User: My target is a bacterial DUF2185 domain-containing protein: MEENKLIPFTDAPDTAVITCCHVTDDGAPVLYVSHDEDDGMWQFLCGGEHSEDEARIVSLRYIYELDHSVGLLKDMPCGSYAERESPAEEWIVNG

My starting nanobody is: QVQLVESGGGSAQPGGSLRLSCAVSGSGFRPFYLGWFRQAPGKQRELVARIVKFGNIKNYADSVKGRFTISRDNGWNTVYLQSNSLKPEDSAVYYCNVGVIYPGTTEVEDYWGQGTQVTVSS

Predicted structure:
Amino acid sequence: MEENKLIPFTDAPDTAVITCCHVTDDGAPVLYVSHDEDDGMWQFLCGGEHSEDEARIVSLRYIYELDHSVGLLKDMPCGSYAERESPAEEWIVNG
Amino acid sequence: QVQLVESGGGSAQPGGSLRLSCAVSGSGFRPFYLGWFRQAPGKQRELVARIVKFGNIKNYADSVKGRFTISRDNGWNTVYLQSNSLKPEDSAVYYCNVGVIYPGTTEVEDYWGQGTQVTVSS
Repeated sequence: MEENKLIPFTDAPDTAVITCCHVTDDGAPVLYVSHDEDDGMWQFLCGGEHSEDEARIVSLRYIYELDHSVGLLKDMPCGSYAERESPAEEWIVNG
Repeated sequence: QVQLVESGGGSAQPGGSLRLSCAVSGSGFRPFYLGWFRQAPGKQRELVARIVKFGNIKNYADSVKGRFTISRDNGWNTVYLQSNSLKPEDSAVYYCNVGVIYPGTTEVEDYWGQGTQVTVSS
């Protein structure tokens, strides 16, 4: 069992977050991240077009362990989102 | 603790319009989807439209596409259904629905309003 304090986010590691099946099932990289203004929900998406049935709800720890680079966004304020073209590119944060 | 209150139902003529509203109250949860279902006498309850927080996706039943528009406030406290070009087959009880996520779980829990009647004369 990994310790909860090992992720860089202030949210608890077992916090529910939204992702897509492309990230969880198909190996797609995380290319879009939002920190939702209304309730602080995080979304970690492949950046493509989606249908509702492609949604997945997982723990924040799960996403961080898939891709530690999302930790660079730990201080991204609510209402902001970040995008990148590939895992090799830097995040571009927009408000 | 989650409460849903529908309003805006009533009677319309064919080709008319109605605007449904649903207020969501309560705390300690995060909304995942918010929308509308309907049920006509003798039929199964069916999705009309909903907004999903995942990608801000809007889904519509095929029977209402191009005629109904779903929208919400920024805070996910109210969902609206602008129902245009109404037909007699749109007559039903319309139910507000929210799917929520509570702290400590990744499961979505559904809540339902008591429903509001929409009647389109034939």

Where do they meet?

Reply: The target offers a largely hydrophobic strand surface, including Ile18, Met41, Leu45 and Ile57, alongside acidic Asp36, Asp38, Asp39 and Glu52. The binder's CDR2 makes most of the contacts, helped by CDR1 and CDR3. Numbering is sequential along each chain, not an antibody scheme. All structures and outcomes here are computed, not measured. Each variant is built on and compared with the reference, the best design so far.

User: What does Pro31Ser do?

Reply: Predicted binding is essentially unchanged. In CDR1, proline grazes target Asp38 and Asp39, and serine only Asp39, so little seems at stake. The start remains the reference.

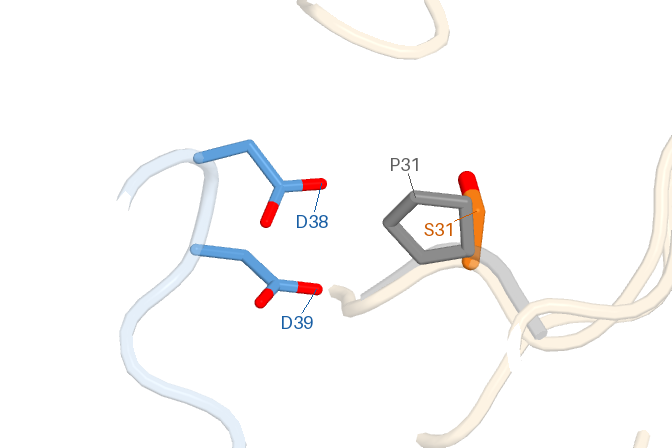
Pro31Ser near target Asp38 and Asp39, with the old side chain gray, the new one orange and target residues blue. Each close-up shows one of several predicted models, with close polar atoms joined by dashes; the description keeps to bonds found in a majority of the models.

User: And Arg30Lys, Arg50Ser and Thr106Ala together?

Reply: They are predicted to diminish binding greatly. CDR2 position 50 loses its salt bridge to target Glu52, and CDR3 position 106 loses target Val58. Lys30 still meets target Asp39 and Met41, so the other two mutations look more suspect.

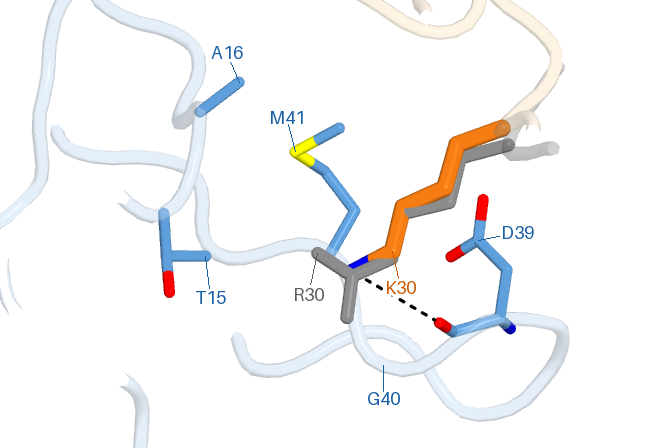
Arg30Lys near target Asp39 and Met41.

User: What about Arg50Phe, Asn59Pro and Thr106Asp?

Reply: This variant is far less likely to bind, by the model. Target Glu52 loses both its salt bridge and its hydrogen bond from CDR2, which phenylalanine and proline cannot supply. Asp106 also puts a charge against hydrophobic target Ile57. Any of these could contribute.

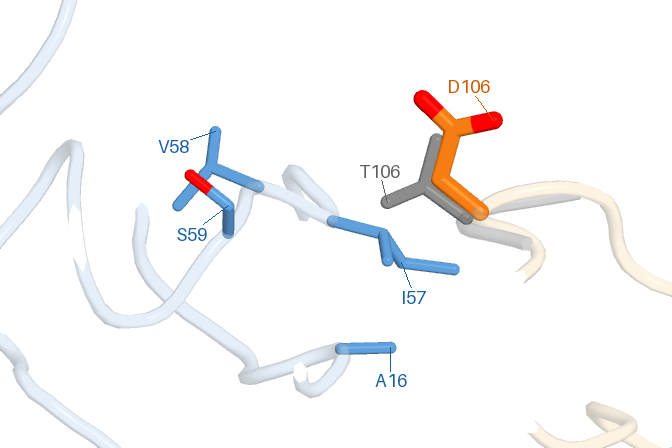
Thr106Asp near target Ile57 and Val58.

User: Tyr33Val, Asn59Gly and Thr105Ser?

Reply: Predicted binding diminishes sharply. Binder Tyr33 and Thr105 hardly reach the target, whereas Asn59 hydrogen-bonds to target Glu52. Losing that bond is a plausible cause, though not an isolated one.

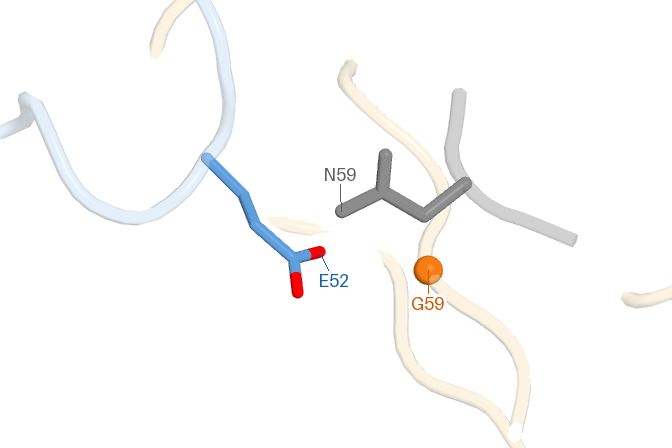
Asn59Gly near target Glu52.

User: How do Arg50Tyr and Phe54Glu fare?

Reply: Binding is much less likely, by the model, which finds no reliable placement. In the reference, CDR2's Phe54 nestles among target residues including Ile18, Leu45, His50 and Ala55. A carboxylate probably suits that mostly nonpolar pocket poorly, and Arg50's charge disappears too.

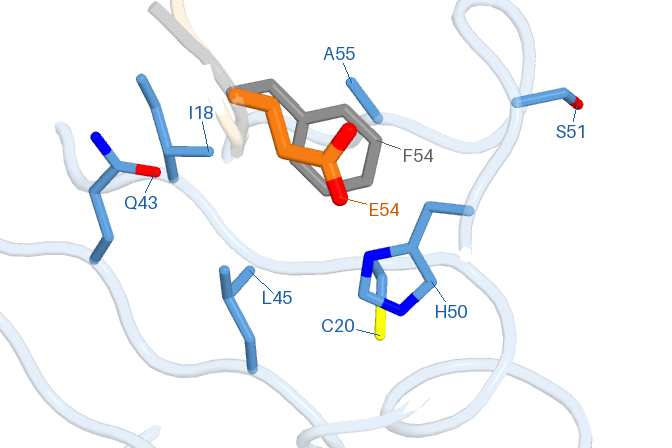
Phe54Glu with target Ile18, Leu45, His50 and Ala55.

User: Tyr33Asp with Ile57Ser?

Reply: The pair is predicted to diminish binding severely, leaving the complex uncertain. Asp33 might repel nearby target Glu52, while serine shortens the CDR2 side chain that rests on target His50 and Ser51.

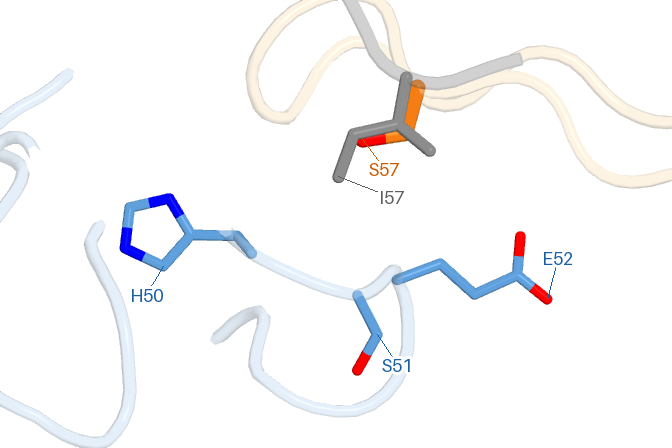
Ile57Ser with target His50, Ser51 and Glu52.

User: What of Phe32Met, Val52Glu and Thr106Val?

Reply: By the model, this variant is far less likely to bind, and its contacts cannot be trusted. Binder Val52 lies against target Glu52, so glutamate there could bring like charges together. Removing Phe32's ring from target Ile18 and Ile57 may also cost.

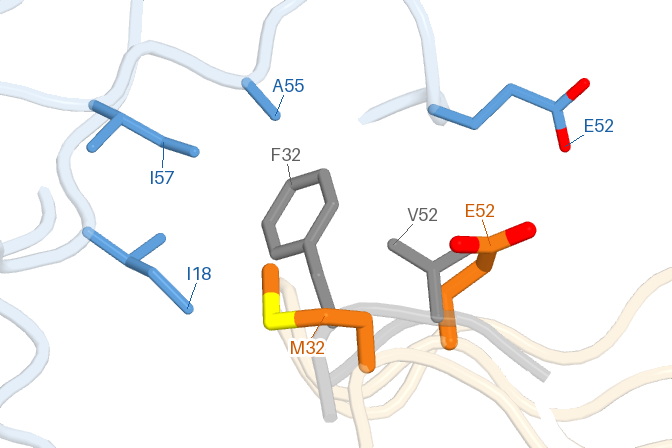
Phe32Met and Val52Glu with target Ile18, Glu52 and Ile57.

User: Thr106Tyr?

Reply: It is predicted to boost binding and becomes the reference. Tyrosine keeps threonine's contacts with target Ile57 and Val58, reaches target Ala16 and Ser59, and hydrogen-bonds to the backbone of target Asp14. The long, polar-tipped ring apparently uses surface beyond threonine's reach.

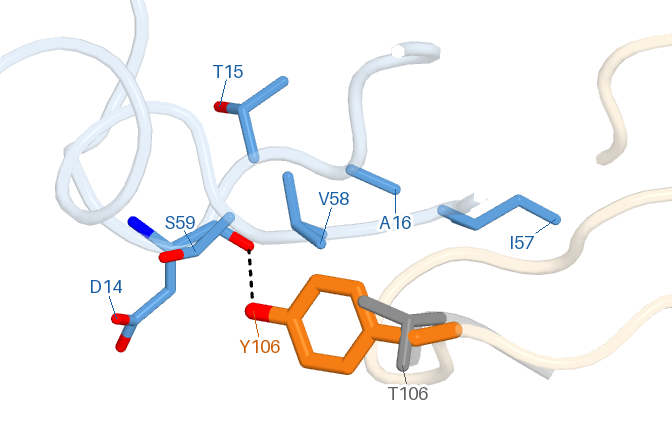
Thr106Tyr near target Asp14, Ala16, Ile57, Val58 and Ser59.

User: Arg30Asn with Tyr106Val?

Reply: Predicted binding diminishes. Asn30 gains a hydrogen bond to target Asp39, but valine gives up target Asp14, Ala16 and Ser59, probably the costlier change. Binder Gly55 also loses its backbone bond to target Gln43.

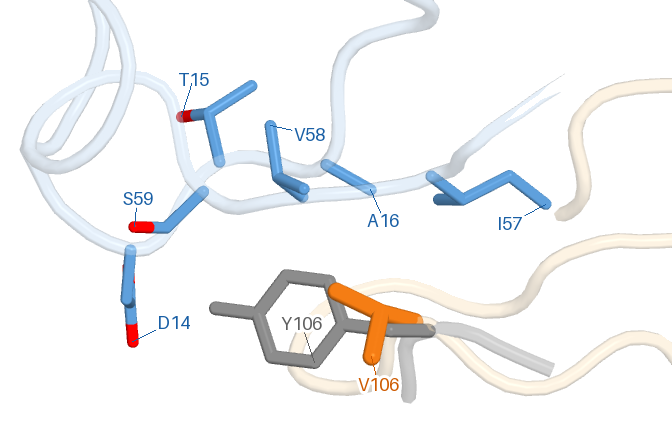
Tyr106Val near target Asp14, Ala16, Ile57 and Ser59.

User: What happens with Phe54Tyr?

Reply: It is less likely to bind, by the model. Tyrosine retains phenylalanine's partners, touches target Ser51 and hydrogen-bonds to target His50, so the contacts don't explain the decline. Burying a hydroxyl may cost more than the bond repays.

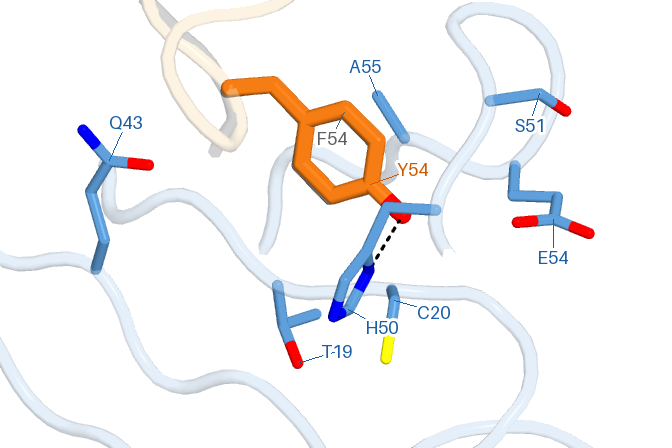
Phe54Tyr near target Cys20, His50 and Ser51.

User: And Arg50Ser alone?

Reply: That mutation is predicted to diminish binding. Short, neutral serine only brushes target Glu52, where arginine forms a salt bridge. With nothing else mutated, this suggests the charge pair matters.

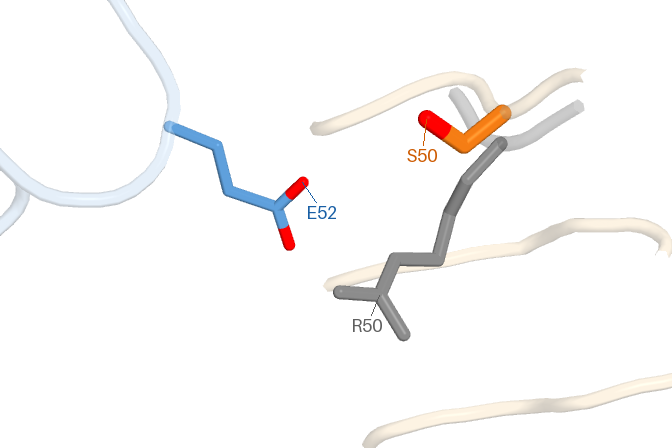
Arg50Ser near target Glu52.

User: Phe54Leu with Ile101Phe?

Reply: Binding becomes far less likely, by the model. Leucine stays in the pocket but loses target Thr19, Cys20, Glu52 and Glu54. In CDR3, Phe101 spreads from target Ile57 onto Ala16 and Met41. Either shape change could be responsible.

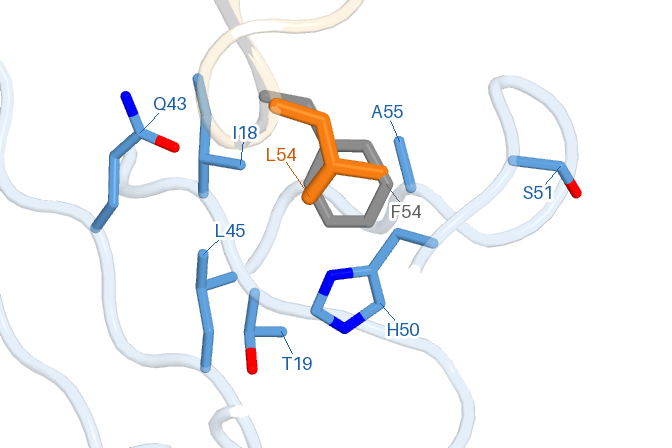
Phe54Leu near target Ile18, Leu45, His50 and Ala55.

User: Pro31His, Tyr33Pro and Ile101Phe?

Reply: Predicted binding diminishes steeply, and no dependable arrangement emerges. Positions 31 and 33 have little target contact in the reference, but relocating a proline could reshape CDR1. Extra bulk at 101, beside target Ile57, is another candidate.

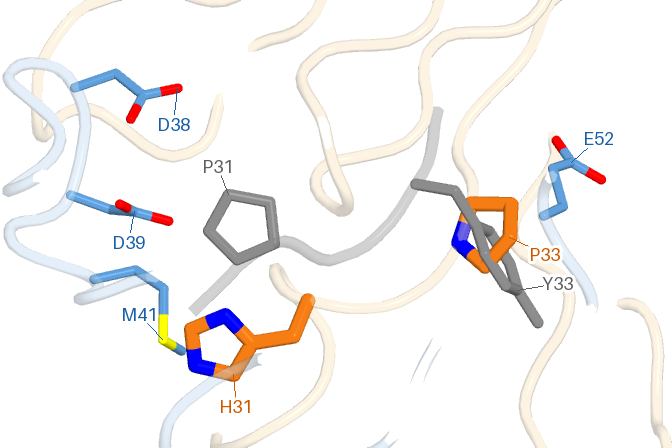
Pro31His and Tyr33Pro with target Asp38, Asp39 and Glu52.

User: How about Arg30Asn, Val52Leu and Ile57Leu?

Reply: This variant is more likely to bind, by the model, and all three mutations enter the reference. Asn30 adds a hydrogen bond to target Asp39 while staying against target Met41. The leucines keep their predecessors' target partners: Glu52 for Leu52, His50 and Ser51 for Leu57. The new bond or a subtly better fit may help, but the credit cannot be divided.

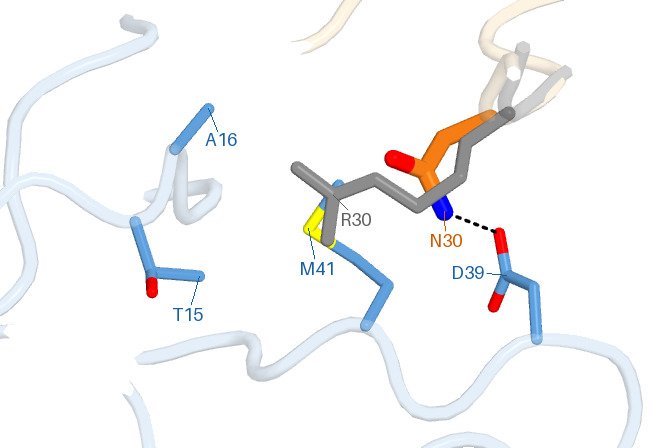
Arg30Asn near target Asp39 and Met41.

User: Phe54Met with Gly55Asp?

Reply: Together they are predicted to boost binding, giving a new reference. Asp55 preserves glycine's backbone hydrogen bond to target Gln43 and adds contact with target Leu45. Methionine loses target Cys20 and Glu54 but keeps Ile18, Leu45, His50 and Ala55. Leucine has those same partners in the earlier variant, so contacts at 54 alone don't explain the gain. Methionine's flexibility or the added aspartate might.

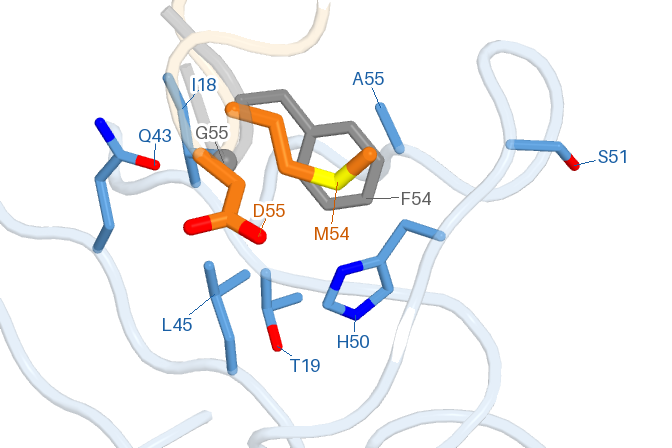
Phe54Met and Gly55Asp near target Ile18, Gln43, Leu45 and His50.

User: Lys53Asn, Met54Leu and Leu57Ser?

Reply: By the model, binding is much less likely, with no credible docking. Binder Lys53 forms salt bridges with target Asp36, Asp38 and Asp39, which neutral asparagine cannot replace. That seems the main risk, although both hydrophobic positions change too.

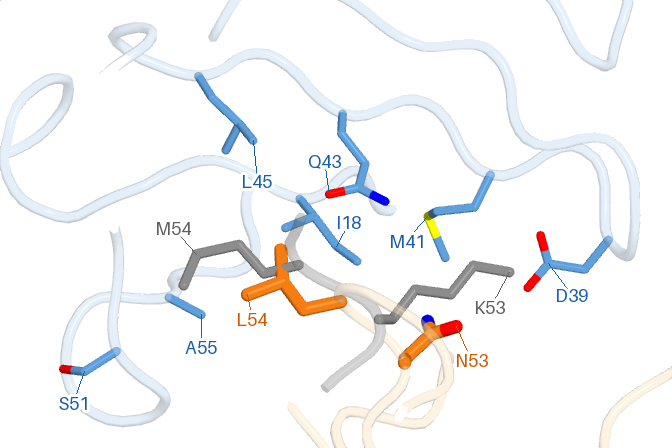
Met54Leu and Lys53Asn with target Ile18, Asp39, Met41 and Leu45.

User: Arg50Lys, Lys53Arg and Asp55Glu?

Reply: They are predicted to diminish binding greatly, despite conserving every charge. Lys50 still pairs with target Glu52, but Arg53 loses target Asp38, and Glu55 shifts from target Leu45 to His50. Both 53 and 55 lose their backbone bonds to target Gln43, suggesting that geometry matters alongside charge.

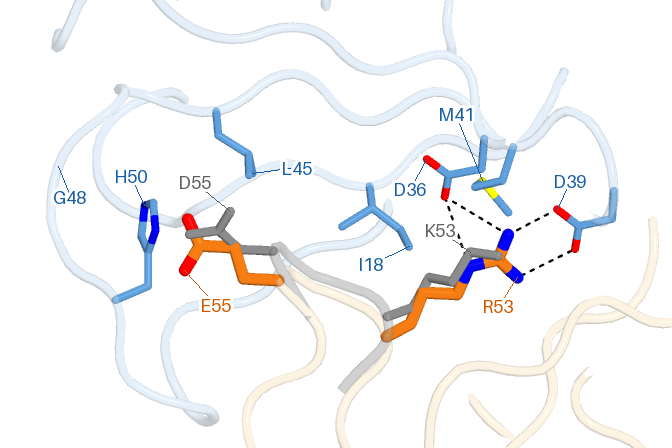
Lys53Arg and Asp55Glu near target Asp36, Asp39, Leu45 and His50.

User: What does Ile101Tyr do?

Reply: It makes binding far less likely, by the model. Tyrosine keeps target Ile57 and adds target Ala16 and Met41, but binder Asn30 loses both its Met41 contact and its bond to target Asp39. The ring may crowd CDR1, which would also fit the poor predictions for both Phe101 variants.

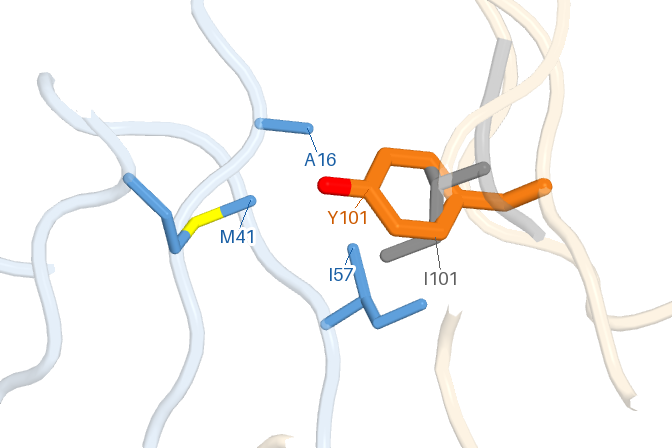
Ile101Tyr near target Ala16, Met41 and Ile57.

User: Which design is best overall?

Reply: The one carrying Arg30Asn, Val52Leu, Phe54Met, Gly55Asp, Ile57Leu and Thr106Tyr. By the model, it is far more likely to bind than the start, and its interface is confidently predicted.

Its sequence is: QVQLVESGGGSAQPGGSLRLSCAVSGSGFNPFYLGWFRQAPGKQRELVARILKMDNLKNYADSVKGRFTISRDNGWNTVYLQSNSLKPEDSAVYYCNVGVIYPGTYEVEDYWGQGTQVTVSS

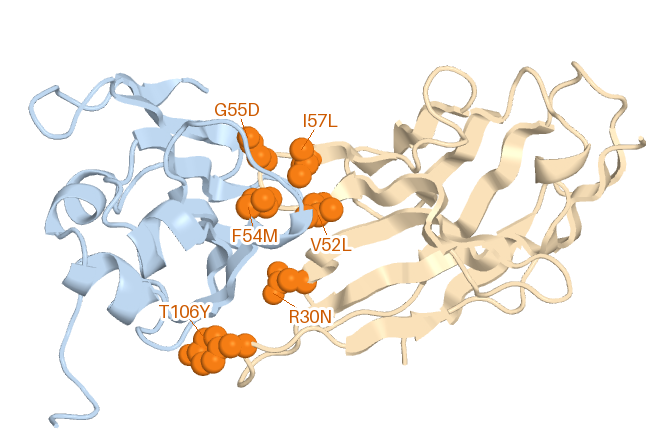
The whole final complex, target pale blue and binder pale orange, with side chains that differ from the start as orange spheres.

User: What does this target want from a binder?

Reply: The predictions favor a CDR2 that complements the target's acids: Lys53 for Asp36, Asp38 and Asp39, and Arg50 and Asn59 for Glu52. They favor a nonpolar residue at binder position 54, best seen as methionine paired with Asp55, with the backbone bonds to target Gln43 intact. In CDR3, they favor tyrosine's reach at 106 and compact isoleucine at 101. Binder Asn30, Leu52 and Leu57 are supported as a group, while Phe32 covers the hydrophobic strands.

They disfavor rings at 101, tyrosine at 54 and removing Arg50. Less directly, combined mutations argue against replacing Lys53 or Asn59, or placing acids at binder positions 52 and 54. Extra contacts and conserved charges alone do not ensure better predicted binding.